The target is the bacterial large ribosomal subunit protein uL24.

Target sequence: MNVKKNDEVMVIAGKDRSTRGRPRRGRVLEVRADSDRIIVDGINTMRRAVRQTQRIRQAGIVESPGPIHVSNVMLVCPNCDAPTRVGHRVRSNGRKVRVCKKCGKDVDE

Starting antibody Fv, numbered sequentially along each chain: VH: QVQLVQSGAEVKKPGASVKVSCKASGYTFTYRKIHWVRQAPGQGLEWMGYIKPAFGTTKYNEKFKGKATMTSDTSASTAYMELSSLRSDDTAVYYCARQEIGRHYLTYWGQGTTVTVSS VL: DIVMTQSPSTLSASVGDRVTITCKASQSVEKFVAWYQQKPGKAPKLLISDATTLQSGVPSRFSGSGSGTEFTLTISSLQPDDFATYFCQQNEYEPWTFGQGTKLEIK

Predicted structure:
Amino acid sequence: MNVKKNDEVMVIAGKDRSTRGRPRRGRVLEVRADSDRIIVDGINTMRRAVRQTQRIRQAGIVESPGPIHVSNVMLVCPNCDAPTRVGHRVRSNGRKVRVCKKCGKDVDE
Amino acid sequence: QVQLVQSGAEVKKPGASVKVSCKASGYTFTYRKIHWVRQAPGQGLEWMGYIKPAFGTTKYNEKFKGKATMTSDTSASTAYMELSSLRSDDTAVYYCARQEIGRHYLTYWGQGTTVTVSS
Amino acid sequence: DIVMTQSPSTLSASVGDRVTITCKASQSVEKFVAWYQQKPGKAPKLLISDATTLQSGVPSRFSGSGSGTEFTLTISSLQPDDFATYFCQQNEYEPWTFGQGTKLEIK
Repeated sequence: MNVKKNDEVMVIAGKDRSTRGRPRRGRVLEVRADSDRIIVDGINTMRRAVRQTQRIRQAGIVESPGPIHVSNVMLVCPNCDAPTRVGHRVRSNGRKVRVCKKCGKDVDE
Repeated sequence: QVQLVQSGAEVKKPGASVKVSCKASGYTFTYRKIHWVRQAPGQGLEWMGYIKPAFGTTKYNEKFKGKATMTSDTSASTAYMELSSLRSDDTAVYYCARQEIGRHYLTYWGQGTTVTVSS
Repeated sequence: DIVMTQSPSTLSASVGDRVTITCKASQSVEKFVAWYQQKPGKAPKLLISDATTLQSGVPSRFSGSGSGTEFTLTISSLQPDDFATYFCQQNEYEPWTFGQGTKLEIK
């Protein structure tokens, strides 16, 4: 999986797809590798009713992002800000890092 | 059309602070990096760092850490740079500039803000 | 920090001349060099990106070349509008760094 927690991603498919003038971007909050799904802040917002309890003083609706498939997003390169595919290279210390295919710079530190 | 309009010239005494604004128009402000570049009188250009308004992401040239603080107000499409504890060698023109998508260079520049620090 | 050294610091030339400005990096920056033009009291204007790519609206008399550590900006036939200060900039490594500038003056 080429997407990690704290990456910025752009939604490229599905109901939250970015369009001209309305980009749909967010930070990855969670990666669910077993299902190839991610939680992206502000994307696929789901509404859930919550009941009043001693700790919750007001019953109401809570909104939170639901999972989306990783194929529906593209990484936004932290260096050049383009939505991009990633390649890989091995650093001199043996670490495998992601490389932005748009600008050629390493995505990982 | 893309424009970056900066706040007006400032004259300050040593020890004061100044906050320069850079108002953007003609594009989606939130997802584009705004860089700050300074030019002291008779000197070349120095890269100070950038802010990406989405998520409040900042990067500073180490030389200016502690001197400069970059912020933004997405609702006003405005980037800010605050300089603290001003000294006479902070006298310069300060530019904001927008980074080109997919590239590492600056295509749109503000007109510059002259900050003069004198006793 | 990568040091970008321009030469010459000042260049006197006449309209119609072919002029060349060089910029040397203290270590390889691959192709990641930009050239800017700055007129007095104005913001810099991007001319060349990625060492050789001419920006939209920039006259074809401007050209750039080089890779690694040595880069040049060439103006093939100097025009009155070209008298300005020119800066190279590397953007391969942070902090981004500029050359000290080359002032191109009327002879």

All structures and outcomes here are computed predictions; no binding has been measured.

## Round 1: heavy-chain F55 and R103

According to the structural model, heavy-chain F55->P with R103->Y decreases binding. The F55 ring lies against target E8, G26 and R27, whereas proline only grazes E8. Heavy-chain position 103 brushes target C80 with either side chain, so losing the ring at 55 is the likelier cause. The starting design remains the running best.

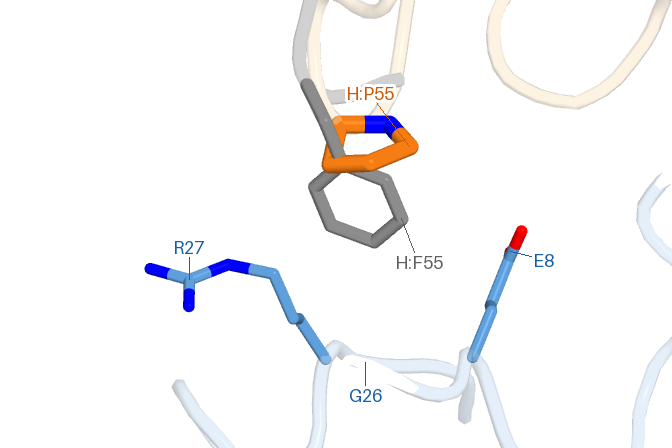
Heavy-chain F55->P beside target E8, G26 and R27, with the old side chain gray, the new one orange and target residues blue. Here and below, any dashes link polar atoms that lie close in one sampled model; the text goes by what most predictions agree on, which may be fewer bonds.

## Round 2: heavy-chain G102 and R103

The binder with heavy-chain G102->Y and R103->I is predicted to be a far weaker hit than the running best. G102 forms a backbone-to-backbone hydrogen bond with target C80, and glycine may suit such a close approach. The variant cannot be placed reliably, so this remains an inference.

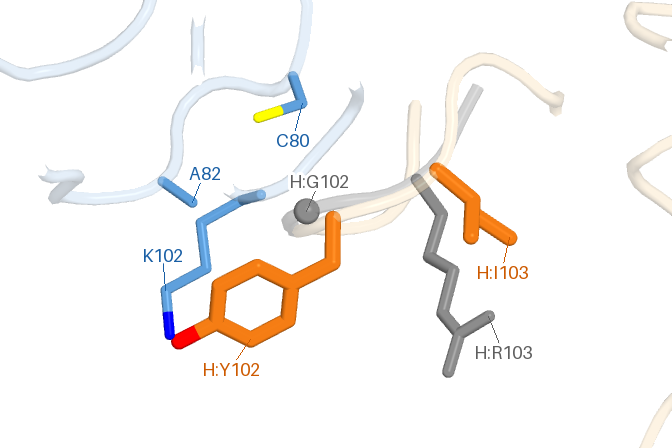
Heavy-chain G102->Y and R103->I with target C80, A82 and K102.

## Round 3: heavy-chain K33, E100 and G102

When introduced together, heavy-chain K33->I, E100->V and G102->S are predicted to impair binding severely. K33 forms a salt bridge with target D81 and hydrogen bonds to the backbone of P78 and N79, which an isoleucine side chain cannot do. E100 only skims target C80, while G102 bonds to it. With no dependable model of the new complex, the blame cannot be apportioned.

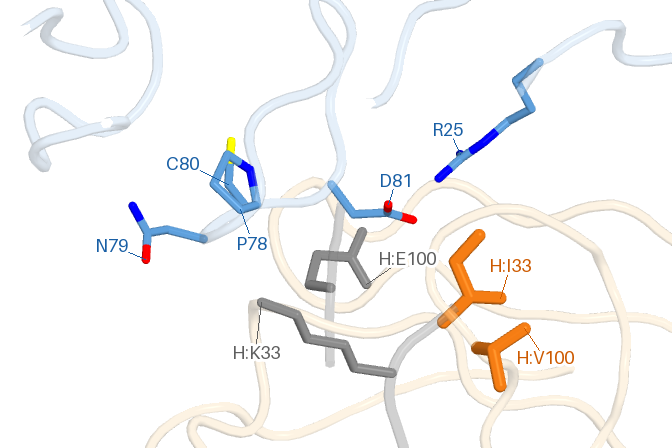
Heavy-chain K33->I and E100->V with target P78, N79, C80 and D81.

## Round 4: heavy-chain R103, light-chain F32

In the model, heavy-chain R103->K with light-chain F32->W leaves binding essentially unaffected. The first preserves a positive charge and the second an aromatic ring, and their contacts with target C80 and C103, respectively, stay marginal. Neither mutation is kept.

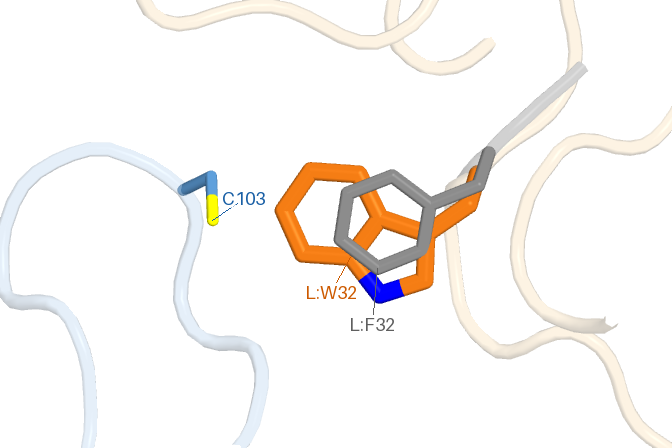
Light-chain F32->W beside target C103.

## Round 5: heavy-chain T28, Y31 and F55

Heavy-chain T28->S, Y31->L and F55->S give a weaker predicted hit than the running best. T28 has no stable contact, but Y31 rests on target P23 and R25, next to the patch F55 covers. Removing both rings probably sacrifices broad packing surfaces, although the variant's placement is too uncertain to show this.

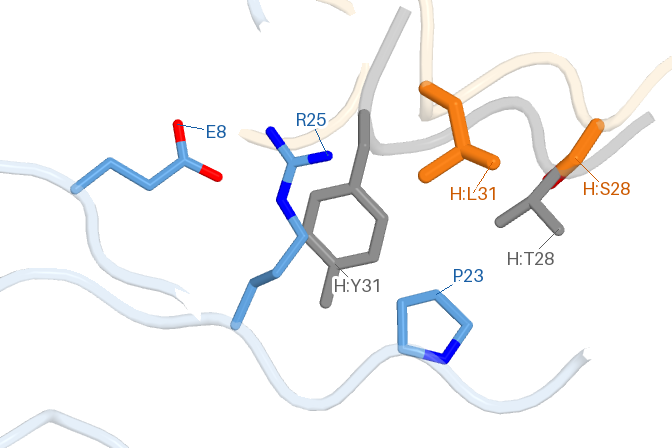
Heavy-chain Y31->L and T28->S with target E8, P23 and R25.

## Round 6: heavy-chain T30 and R103, light-chain F32

Introducing heavy-chain T30->D and R103->G with light-chain F32->Y has no clear effect on predicted binding. Heavy-chain position 30 stays out of contact and 103 stays peripheral. The new tyrosine hydrogen bonds to the backbone of target C103 and leans on K105, which also gains a salt bridge to light-chain E92. These extra contacts bring no net benefit, and the mutations are dropped.

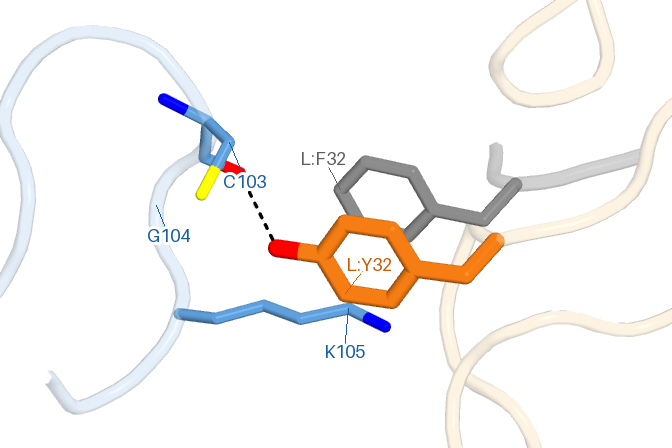
Light-chain F32->Y with target C103, G104 and K105.

## Round 7: heavy-chain T28, Y31 and K33

According to the model, heavy-chain T28->V, Y31->H and K33->Y greatly decrease binding. No trustworthy pose emerges. T28 has no steady contact to lose, but histidine offers target P23 and R25 a smaller ring, and tyrosine cannot supply the charge that pairs with target D81. Losing that lysine, as in round 3, is a plausible cause.

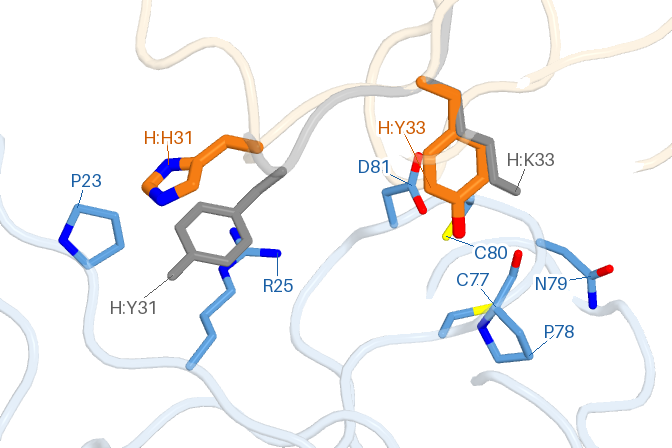
Heavy-chain K33->Y and Y31->H, overlaid on the earlier design's pose, with target P23, R25, P78, N79 and D81.

## Round 8: heavy-chain R32 and T107

The binder with heavy-chain R32->H and T107->G is a stronger predicted hit than the running best. Neither original residue contacts the target steadily, and afterward only H32 grazes target D81. The contacts do not explain the gain; an effect on loop shape is possible. Both mutations are carried forward.

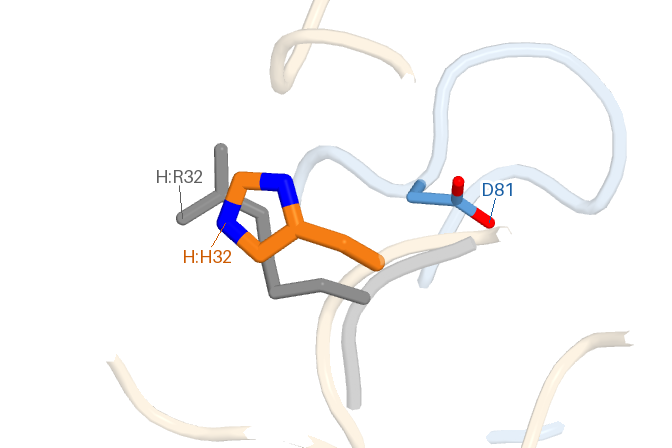
Heavy-chain R32->H beside target D81.

## Round 9: heavy-chain H32 and G102, light-chain E92

Added to this binder, heavy-chain H32->Y and G102->K with light-chain E92->N sharply impair modelled binding. Beforehand, H32 lightly touches target D81, and the backbones of G102 and E92 bond to target C80 and K105, respectively. The new contacts cannot be read reliably, but replacing G102 again accompanies a large loss.

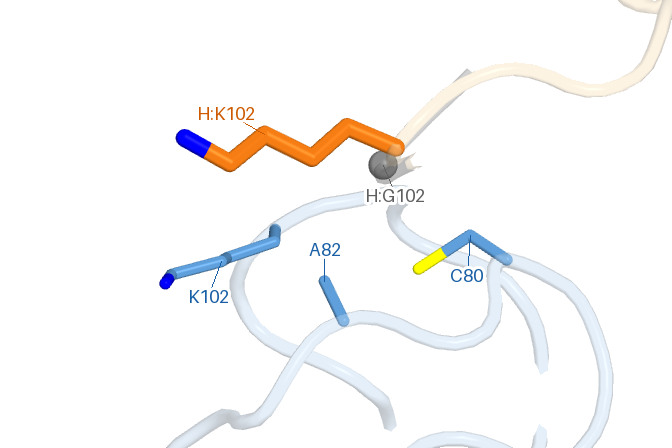
Heavy-chain G102->K with target C80, A82 and K102.

## Round 10: heavy-chain T57, light-chain E92

The model indicates that heavy-chain T57->R with light-chain E92->K increases binding. Heavy-chain position 57 trades a glancing contact with target R27 for one with P78. Light-chain K92 retains the hydrogen bond to target K105, plausibly because a bond made through the backbone can survive a charge reversal. Light-chain F32 now also settles against that target lysine, which may help. Both mutations join the running best.

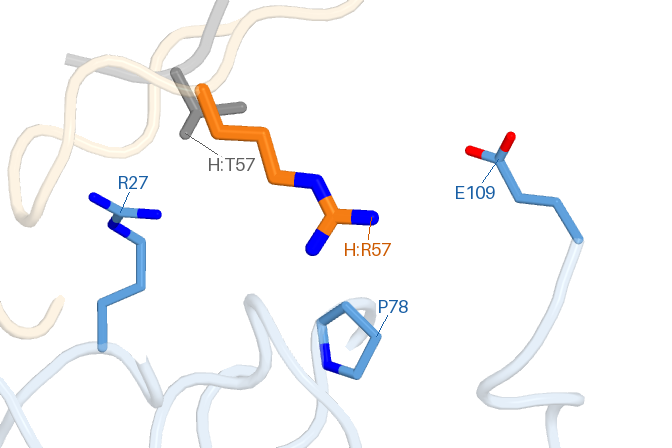
Heavy-chain T57->R with target R27, P78 and E109.

## Round 11: heavy-chain Y50, F55 and K59

With heavy-chain Y50->V, F55->H and K59->H, the binder is expected to be a far weaker hit than the running best. V50 loses a faint contact with target P78. H55 merely brushes target E8, where phenylalanine covers E8 and R27, and H59 gives up a salt bridge to target E109. A hydrogen bond from the heavy-chain K33 backbone to target D81 also disappears. The losses probably add up.

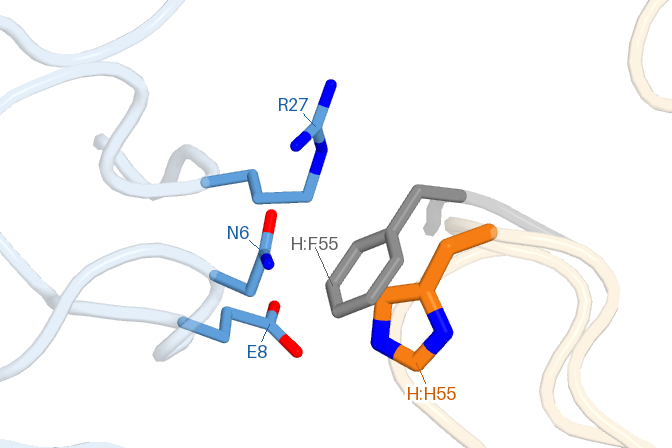
Heavy-chain F55->H with target N6, E8 and R27.

## Round 12: heavy-chain T30, light-chain E30

When introduced together, heavy-chain T30->I and light-chain E30->D have no appreciable effect on computed binding. Neither position engages the target steadily, before or after. Elsewhere, heavy-chain Y31 gains a hydrogen bond to the backbone of target P23, while the heavy-chain K33 backbone loses its bond to target D81, perhaps an even trade. The running best is unchanged.

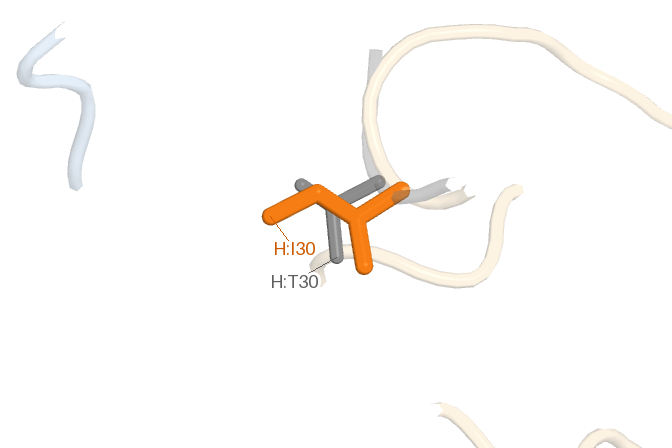
Heavy-chain T30->I, with no target residue near enough to draw.

## Round 13: heavy-chain K52, A54 and F55

In the structural model, heavy-chain K52->N, A54->K and F55->I decrease binding. K52 forms salt bridges with both target E8 and D81, whereas asparagine makes only a hydrogen bond to E8. Where alanine just reaches target E8, K54 lies along E8 and R25 and bonds to the R25 backbone. I55 preserves packing against target E8 and R27. The lost charge pairing therefore seems to outweigh the added contacts.

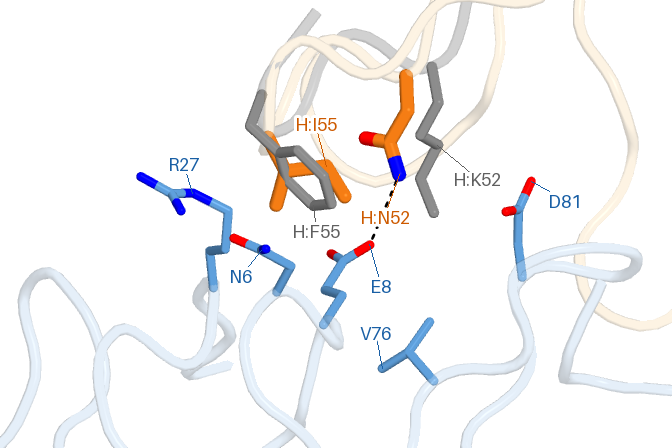
Heavy-chain F55->I and K52->N with target E8, R27 and D81.

## Round 14: heavy-chain F29, T30 and H104

Heavy-chain F29->N, T30->I and H104->N yield a stronger predicted hit than the running best. Positions 29 and 30 remain off the interface. H104 sits against target N79, C80, C103 and K105, and the smaller asparagine keeps only N79 and K105. Light-chain F32 gains contact with target G104, while heavy-chain F55 loses its packing against target R27 and heavy-chain K33 its backbone bond to target D81. These shifts do not readily explain the improvement. All three mutations are kept.

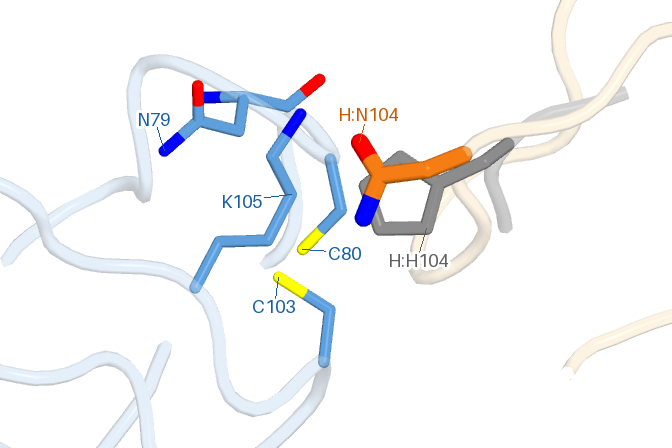
Heavy-chain H104->N with target N79, C80, C103 and K105.

## Round 15: heavy-chain F55, I101 and G102

Placed in this binder, heavy-chain F55->D, I101->Y and G102->F greatly impair predicted binding. Aspartate replaces ring packing against target E8, R25 and G26 with a negative charge near E8, which likely repels it. Y101 keeps isoleucine's contact with target D81 but not A82, and heavy-chain K52 stops packing against target D81. F102 retains the backbone bond to target C80 and adds contacts with A82, P83 and K102, so bulk here need not break that bond.

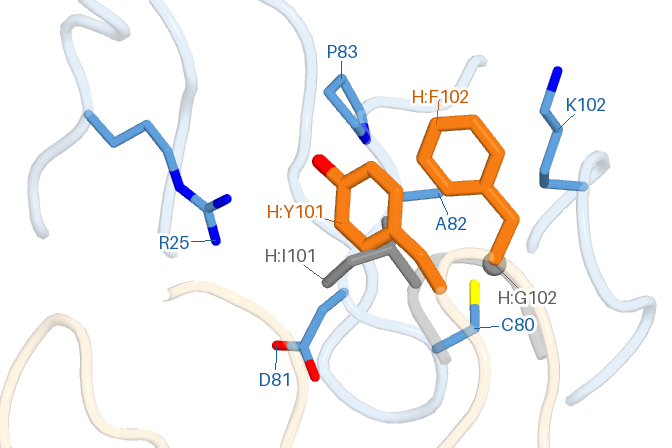
Heavy-chain G102->F and I101->Y with target C80, D81, A82, P83 and K102.

## The resulting design

The overall best comes from round 14 and carries heavy-chain F29->N, T30->I, R32->H, T57->R, H104->N and T107->G, plus light-chain E92->K. It is predicted to bind far better than the starting design, with moderate confidence in the modelled interface.

Final sequence: VH: QVQLVQSGAEVKKPGASVKVSCKASGYTNIYHKIHWVRQAPGQGLEWMGYIKPAFGRTKYNEKFKGKATMTSDTSASTAYMELSSLRSDDTAVYYCARQEIGRNYLGYWGQGTTVTVSS VL: DIVMTQSPSTLSASVGDRVTITCKASQSVEKFVAWYQQKPGKAPKLLISDATTLQSGVPSRFSGSGSGTEFTLTISSLQPDDFATYFCQQNKYEPWTFGQGTKLEIK

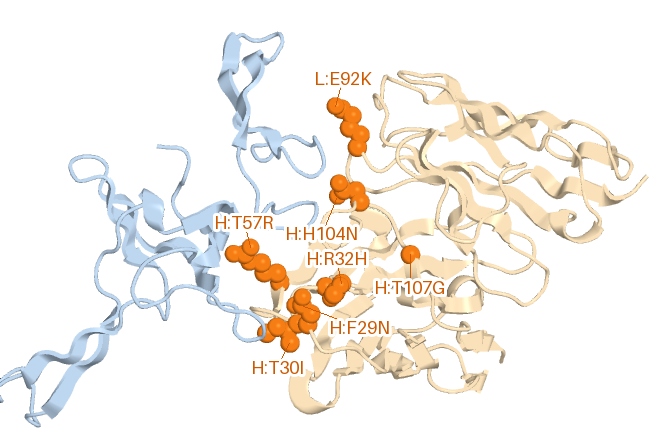
The whole final complex, with the target pale blue, the binder pale orange and side chains that differ from the start as orange spheres.

## What this target wants

The predictions favor positive side chains facing the target's acidic residues: heavy-chain K33 for D81, heavy-chain K52 for E8 and D81, and heavy-chain K59 for E109. They also favor aromatic rings at heavy-chain Y31 and F55, spread over target P23, R25, E8 and G26.

Along the target loop from N79 to A82, the preferred arrangement has polar heavy-chain Q99 and N104, aliphatic I101, and glycine at 102. Every variant replacing that glycine fares far worse, although none changes it alone. On the light chain, the F32 ring covers target G104 and K105, and the light-chain N91 backbone bonds to the latter.

The predictions argue against removing the paired lysines, stripping the aromatic rings, replacing heavy-chain G102 or putting an acid near target E8. They favor preserving this core while varying the positions around it, where the gains come from grouped mutations and extra contacts alone do not ensure a better design.